Interviewer: A phenylalanine sits amid a largely helical site on BLI1, a Saccharomycetaceae subunit of biogenesis of lysosome-related organelles complex 1, facing a 69-residue minibinder.

The target: MKTHKIDILSVKVTRKVVEAAFGMKEPERSLRQDIEHCVDILQDVIDTESTKSISIFSKKTNENERWLEQLKPSFQLKNDQDLQKFQELKNAQTKKLNDIEQKIDYYERLFAELEEIQNELEVKAKLEKKRRSRANPS

The starting binder: GDDDEDMREAILTIMAELMKLAVKIFAKRAKEIADSGGDDEDLEELEAQAKKLKEAMKNAMKDFEKLDD

Structure prediction before any mutation:
Amino acid sequence: MKTHKIDILSVKVTRKVVEAAFGMKEPERSLRQDIEHCVDILQDVIDTESTKSISIFSKKTNENERWLEQLKPSFQLKNDQDLQKFQELKNAQTKKLNDIEQKIDYYERLFAELEEIQNELEVKAKLEKKRRSRANPS
Amino acid sequence: GDDDEDMREAILTIMAELMKLAVKIFAKRAKEIADSGGDDEDLEELEAQAKKLKEAMKNAMKDFEKLDD
């Protein structure tokens, strides 16, 4: 929750830094637009999180209410069939959690491609800093 | 001149910091979707957004090279 506010602030600060770094020069307009497009994509991810969090909360609330209604008859049943039904629900939940964990691992590997681009940019920035230092050795 | 070299370093630094933030946000979002019981469609949408970011940053890197040529 609090890291969400930090992410919103970070994107807002980044947008302001981009605006400050670029003047109204025509040759830089395409670069500024491309960087602003990257910022817009990140903003959409953050905005989707906020919108989907509200939708997910409503969906979970409705699912919990339906799940509770399904359990009411089970509290009136006193046999092995009730225990088997509870065990089946527990097993289905566990399987769903395992599937989700595998998907998280997959997407973390996918995001490694973004991390590779980030590393490339850091190297380029360091090389540009060294190039500037050689031009102004003082 | 010297203003152009400062601008080049600043732009690359901004692009690098932007991608650092992006990796953090996408990884966090994927975990939140999985933890909250999000479905495959939510994760596929996030993947599509990550690919769009990748392409957008590669375009920015090409445009950066054009500034000097």

Designer: That is the target's Phe111. Every structure and binding effect here is predicted, not measured. Edited residues are the binder's, and the partners they touch are the target's. Each candidate is compared with the template, the best design so far.

Interviewer: Asp2 hydrogen-bonds to Asn136, and Glu44 grazes Tyr107. Can I order Asp2 to Gly with Glu44 to Tyr without losing binding?

Designer: Yes, predicted binding holds steady. The hydrogen bond goes and Tyr44 only skims Lys103 and Tyr107, so both positions seem peripheral.

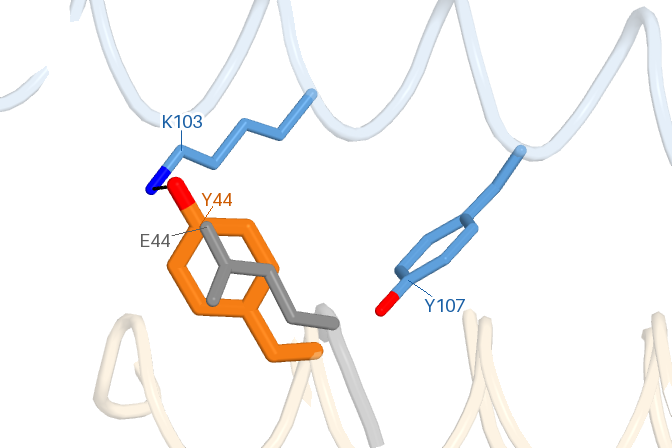
Glu44 to Tyr near Lys103 and Tyr107, with old side chains gray, new ones orange and target residues blue. Here and below, any dashes link polar atoms that lie close in one sampled model; only those that persist from model to model count as bonds in the text.

Interviewer: Leu43 rests on Lys103 and Tyr107, and Lys52 brushes Ile41. Does Leu43 to Val with Lys52 to Leu impair binding?

Designer: No, modelled binding is intact. Both keep their partners, and a backbone hydrogen bond to Tyr107 brings no evident benefit.

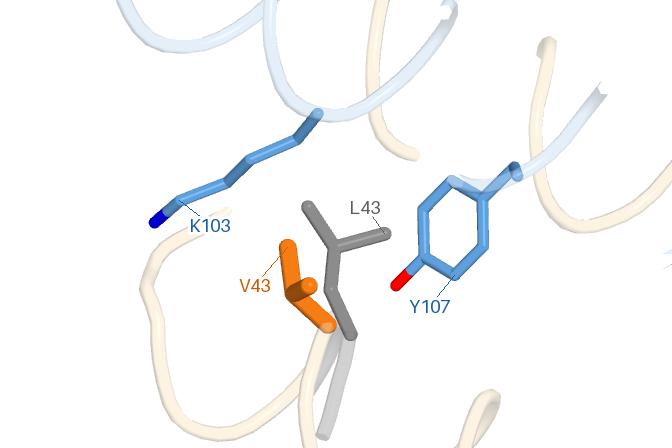
Leu43 to Val beside Lys103 and Tyr107.

Interviewer: Ala22 meets Leu42, and Leu46 meets Phe111. Is Ala22 to Trp with Leu46 to Val a gain or a loss?

Designer: A large predicted loss, with no reliable placement of the binder. Tryptophan may not fit where alanine sat, though Val46 could contribute.

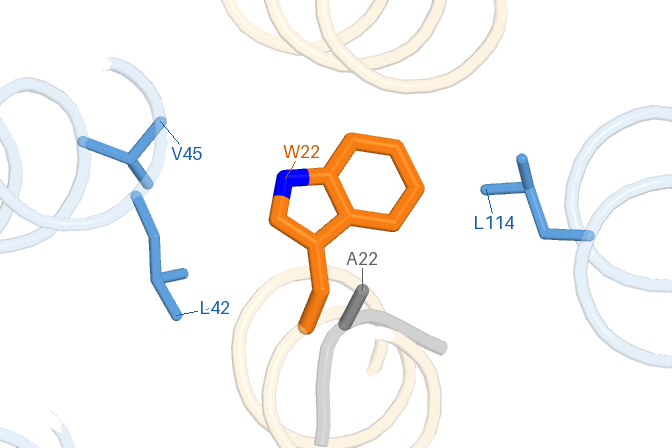
Ala22 to Trp near Leu42, Val45 and Leu114.

Interviewer: Asp6 forms a salt bridge with Arg132, while Met19 lies against Leu114, Ile117 and Gln118. Does Asp6 to Asn with Met19 to His strengthen binding?

Designer: No, predicted binding weakens sharply, and the complex becomes uncertain. I suspect a polar ring suits that greasy patch poorly, but Asn6 also gives up a charge.

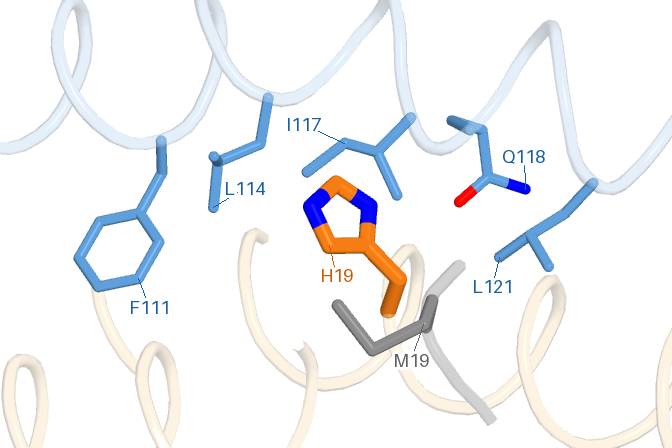
Met19 to His near Leu114, Ile117 and Gln118.

Interviewer: Thr13 grazes Ala125, and Glu47 touches Tyr107 and Leu110. Can I safely order Thr13 to Phe and Glu47 to Val, plus Asp6 to Glu and Leu46 to Tyr?

Designer: Yes, binding is expected to hold. Glu6 keeps the salt bridge, and Phe13 finds no stable partner. Tyr46 trades Phe111 for Val45 and Tyr107, while Val47 meets Tyr106 and Tyr107, apparently an even exchange.

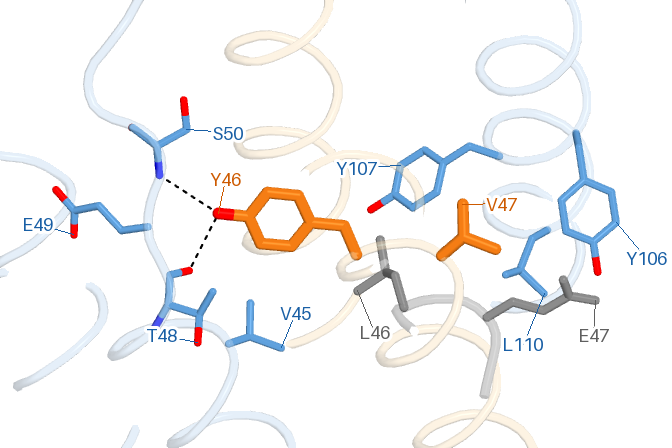
Leu46 to Tyr and Glu47 to Val near Val45, Tyr106 and Tyr107.

Interviewer: Ala56 touches His37, Lys58 touches Ile117, and Asp63 lies on Ser30 and Leu31, near Asp34. Do Ala56 to Thr, Lys58 to Arg, Asp63 to Asn and Leu43 to His impair binding?

Designer: No, predicted binding improves, and this becomes the template. Asn63 replaces a like-charge encounter with a hydrogen bond to Asp34. Thr56 adds Asp34 and Cys38, His43 adds Ile100, and Arg58 stays on Ile117. Relieved repulsion is plausible, but no edit is isolated.

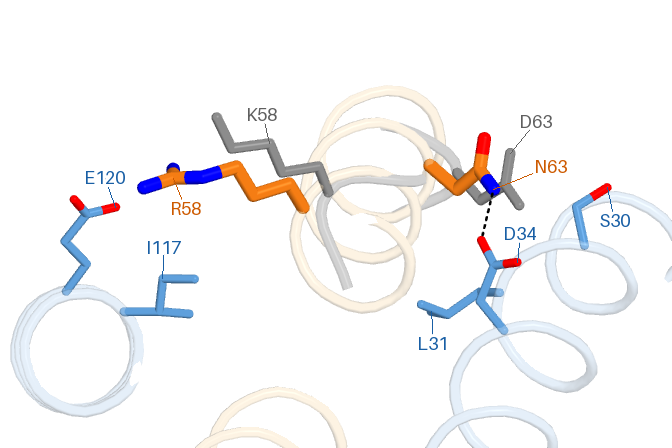
Asp63 to Asn and Lys58 to Arg near Leu31, Asp34 and Ile117.

Interviewer: Phe26 spans Leu42, Val45, Phe111 and Leu114, and Glu65 pairs with Lys124. Gain or loss for Phe26 to Met with Glu65 to Asn?

Designer: A wash in the prediction. Met26 retains only Phe111, and the salt bridge goes. The contacts don't explain that tolerance.

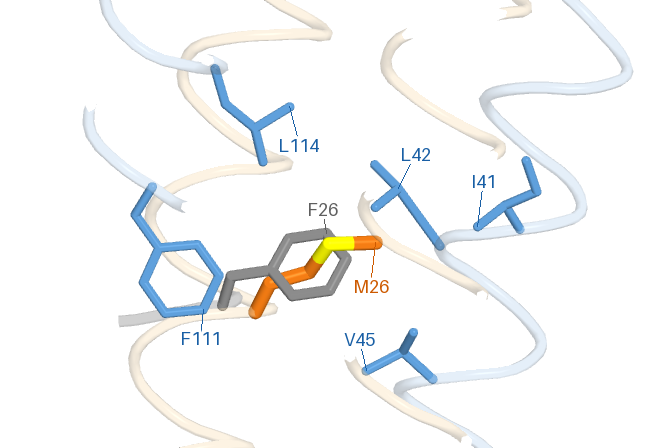
Phe26 to Met among Leu42, Val45, Phe111 and Leu114.

Interviewer: Arg8 forms a salt bridge with Glu128, near Arg131, and Lys20 touches Gln118. Does Arg8 to Gln with Lys20 to Trp bring stronger binding?

Designer: No, modelled binding weakens. Gln8 hardly reaches Glu128, and Trp20 finds nothing beyond Gln118. The lost charge pair may be responsible.

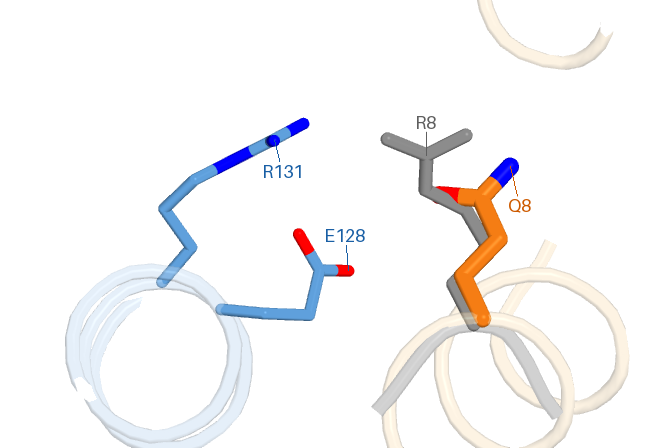
Arg8 to Gln near Glu128 and Arg131.

Interviewer: Glu9 touches Lys129 and pairs with Arg132, Asp39 skims Lys59, and Ala50 meets Leu110 and Phe111. Can I order Glu9 to Phe, Asp39 to Pro and Ala50 to Glu, plus Ala22 to Leu, without worry?

Designer: No, predicted binding drops. Phe9 lies along charged residues without a salt bridge, Glu50 leaves Phe111 and approaches the like-charged Glu113, and Leu22 adds bulk against Ile41 and Leu42. Any of these could hurt. Pro39 still skims Lys59.

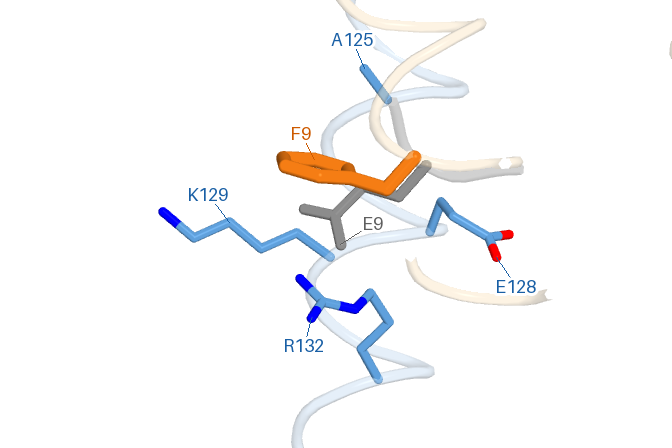
Glu9 to Phe near Glu128, Lys129 and Arg132.

Interviewer: Leu67 covers Pro27, Glu28 and Leu31. Does Leu67 to Val with Thr13 to Met impair binding?

Designer: No, computed binding is about the same. Val67 keeps only Glu28 while Met13 settles on Ala125, suggesting forgiving edges.

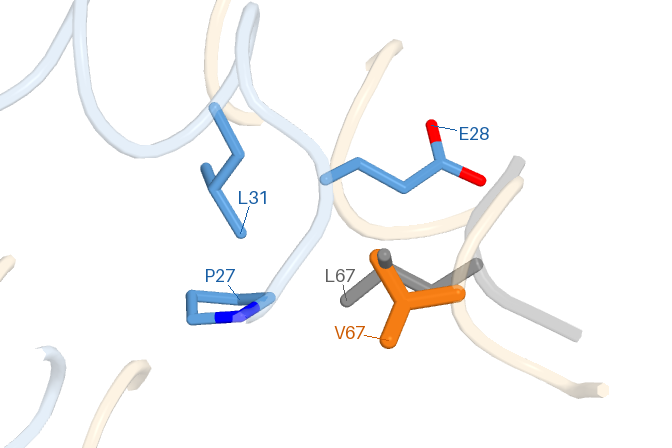
Leu67 to Val near Pro27, Glu28 and Leu31.

Interviewer: Glu5 touches Arg132, Leu18 meets Cys38, Val39 and Leu42, and Asp68 has no steady partner. Gain or loss for Glu5 to Arg, Leu18 to Ile, Asp68 to Glu and Glu9 to Gln?

Designer: Seemingly neither, by prediction. Ile18 finds Thr14 and Val39, Arg5 makes only glancing contact, and Glu68 stays free. Gln9 keeps Lys129 but loses the Arg132 salt bridge, which therefore looks dispensable.

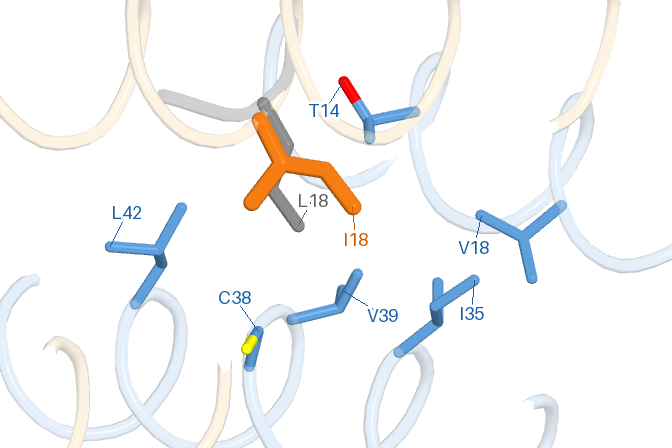
Leu18 to Ile near Thr14, Cys38, Val39 and Leu42.

Interviewer: Lys52 now lies on His37 and Ile41. Does Lys52 to Leu with Ala22 to Ser strengthen binding?

Designer: No, predicted binding matches the template. Leu52 keeps those partners and Ser22 keeps Leu42, probably because serine is small enough.

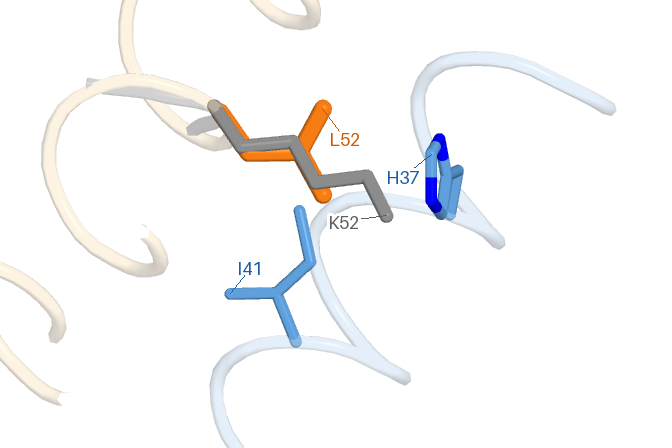
Lys52 to Leu beside His37 and Ile41.

Interviewer: Met19 and Phe26 share Leu114, while Asp2 and Glu44 only graze the target. Can I safely order Met19 to Phe, Phe26 to Leu, Asp2 to Met and Glu44 to Gly?

Designer: No, expected binding falls steeply, with no trustworthy complex. A ring at 19 is again a suspect, though Leu26 or a helix-loosening Gly44 could matter.

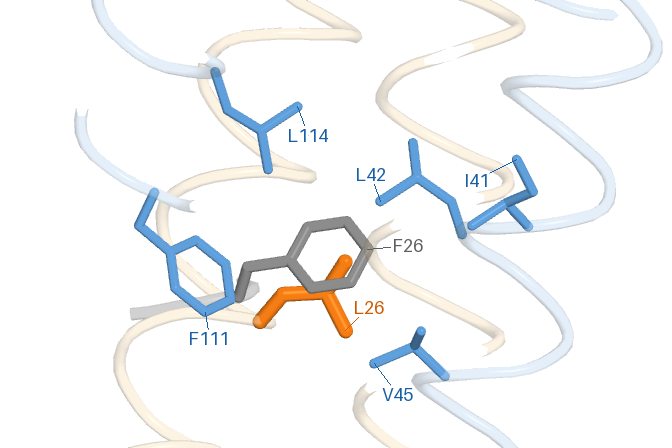
Phe26 to Leu near Leu42, Phe111 and Leu114.

Interviewer: Met15 bridges Ile35 and Leu121. Does Met15 to Ala with Asp39 to Gly impair binding?

Designer: Yes, in the model. Ala15 keeps only Leu121, likely leaving a hydrophobic gap. Gly39 has no steady partner, and the binder's Asn63 loses its bond to Asp34.

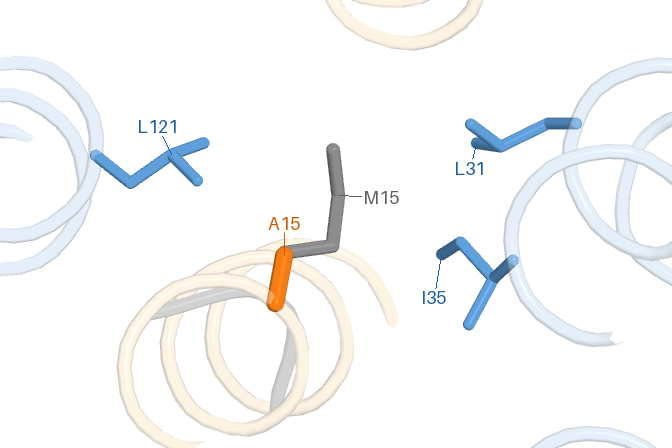
Met15 to Ala near Leu31, Ile35 and Leu121.

Interviewer: Ala50 sits on Leu110 and Phe111, and Lys52 on His37 and Ile41. Gain or loss for Ala50 to Met with Lys52 to Glu?

Designer: A predicted gain, and the template takes both. Met50 extends to Tyr107, and Glu52 hydrogen-bonds to His37. Fuller hydrophobic packing and the new bond may each help.

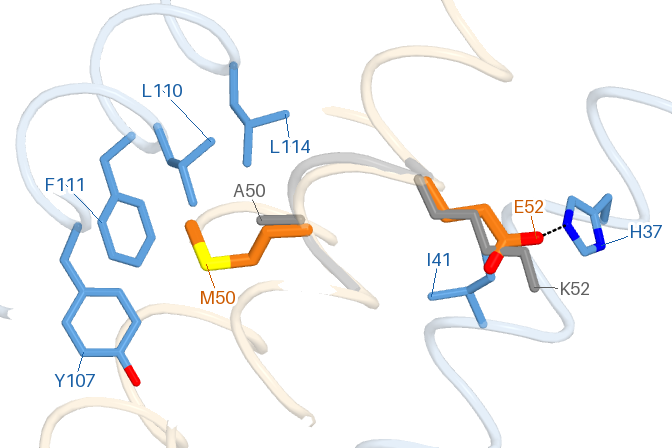
Ala50 to Met and Lys52 to Glu near His37, Tyr107, Leu110 and Phe111.

Interviewer: Lys28 leans on Thr3 and Glu49, and Ala34 now lacks a steady partner. Does Lys28 to Ser with Ala34 to Leu bring stronger binding?

Designer: Yes, stronger binding is predicted, so both join the template. Ser28 hydrogen-bonds to Thr3 and Glu49, while Leu34 reaches Ile104 and Tyr107. Each seems to match its neighbors' chemistry, so I can't divide the credit.

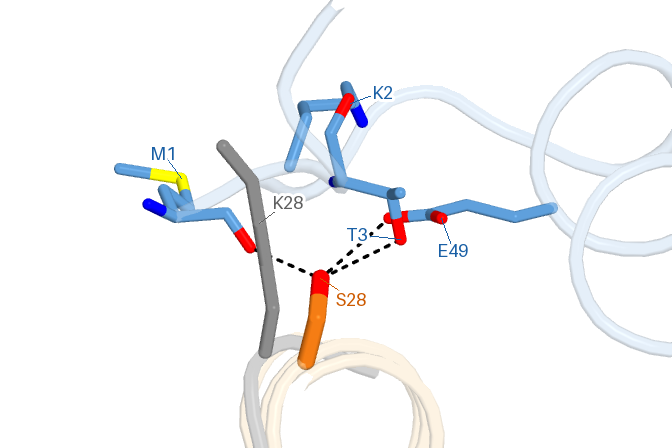
Lys28 to Ser near Thr3 and Glu49.

Interviewer: Lys51 touches Leu110, Arg58 pairs with Glu120, Ala60 meets Asp34, and Phe64 meets Leu31. Can I order Lys51 to His, Arg58 to Tyr, Ala60 to Glu and Phe64 to Tyr without worry?

Designer: No, modelled binding drops. His51 hydrogen-bonds to Tyr106 and Tyr64 keeps Leu31, but Tyr58 forfeits the salt bridge and Glu60 puts negative charge beside Asp34. Electrostatics probably explain it.

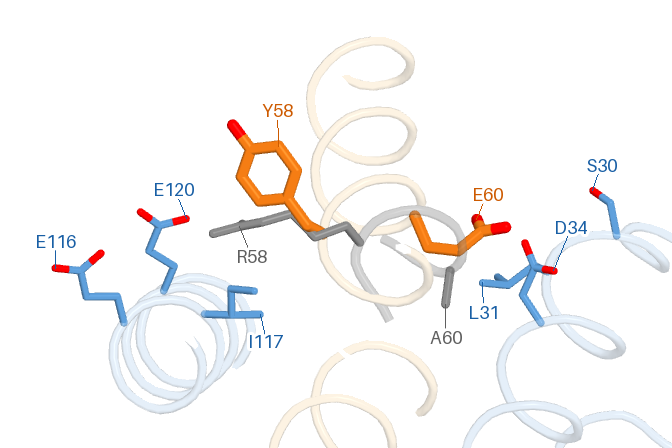
Ala60 to Glu and Arg58 to Tyr near Asp34, Ile117 and Glu120.

Interviewer: Leu12 touches Lys124 and Ala125, Asp35 is free, and Met57 spans Cys38, Ile117 and Leu121. Do Leu12 to Tyr, Asp35 to His, Met57 to Ile and Ala22 to Met impair binding?

Designer: Yes, severely, the prediction says. Tyr12 adds Glu128 and His35 makes a backbone hydrogen bond to Lys60, but Ile57 retains only Cys38, and Met22 puts a long side chain against Leu42. Lost reach at 57 and crowding at 22 are plausible causes.

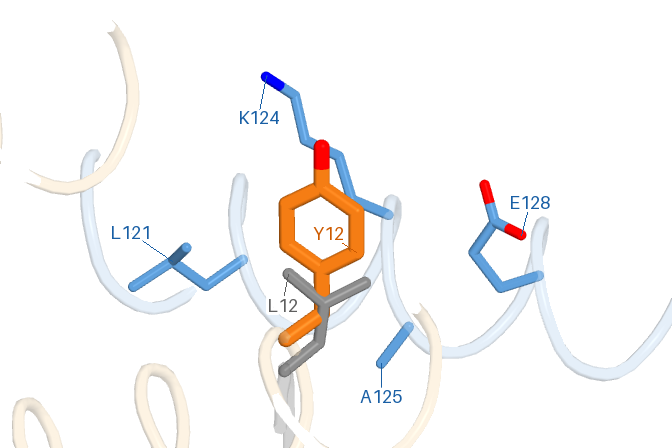
Leu12 to Tyr near Lys124, Ala125 and Glu128.

Interviewer: Which design comes out best?

Designer: The template carrying Ser28, Leu34, His43, Met50, Glu52, Thr56, Arg58 and Asn63. Its modelled interface is confident, and it is predicted to bind far better than the start.

Its sequence: GDDDEDMREAILTIMAELMKLAVKIFASRAKEILDSGGDDEDHEELEAQMKELKETMRNAMKNFEKLDD

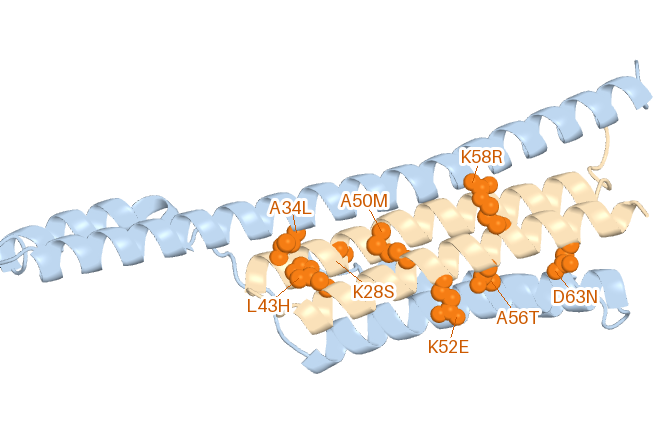
The final complex, with the target pale blue, the binder pale orange and changed side chains as orange spheres.

Interviewer: What does this target want from a binder?

Designer: The predictions favor long, flexible hydrophobic side chains at binder positions 15, 19 and 57, against the target's Ile35, Leu114, Ile117 and Leu121. They favor phenylalanine or methionine at 26 and methionine at 50 around Phe111, leucine at 34, and a small residue at 22. Around that core, they favor hydrogen-bonding side chains at 28, 52 and 63, and arginines at 8 and 58 facing glutamates. They disfavor bulk at 22, rings at 19, shortening at 15 or 57, and acids beside the target's Asp34 or Glu113. Since the edits come in groups, each single-position preference remains an inference.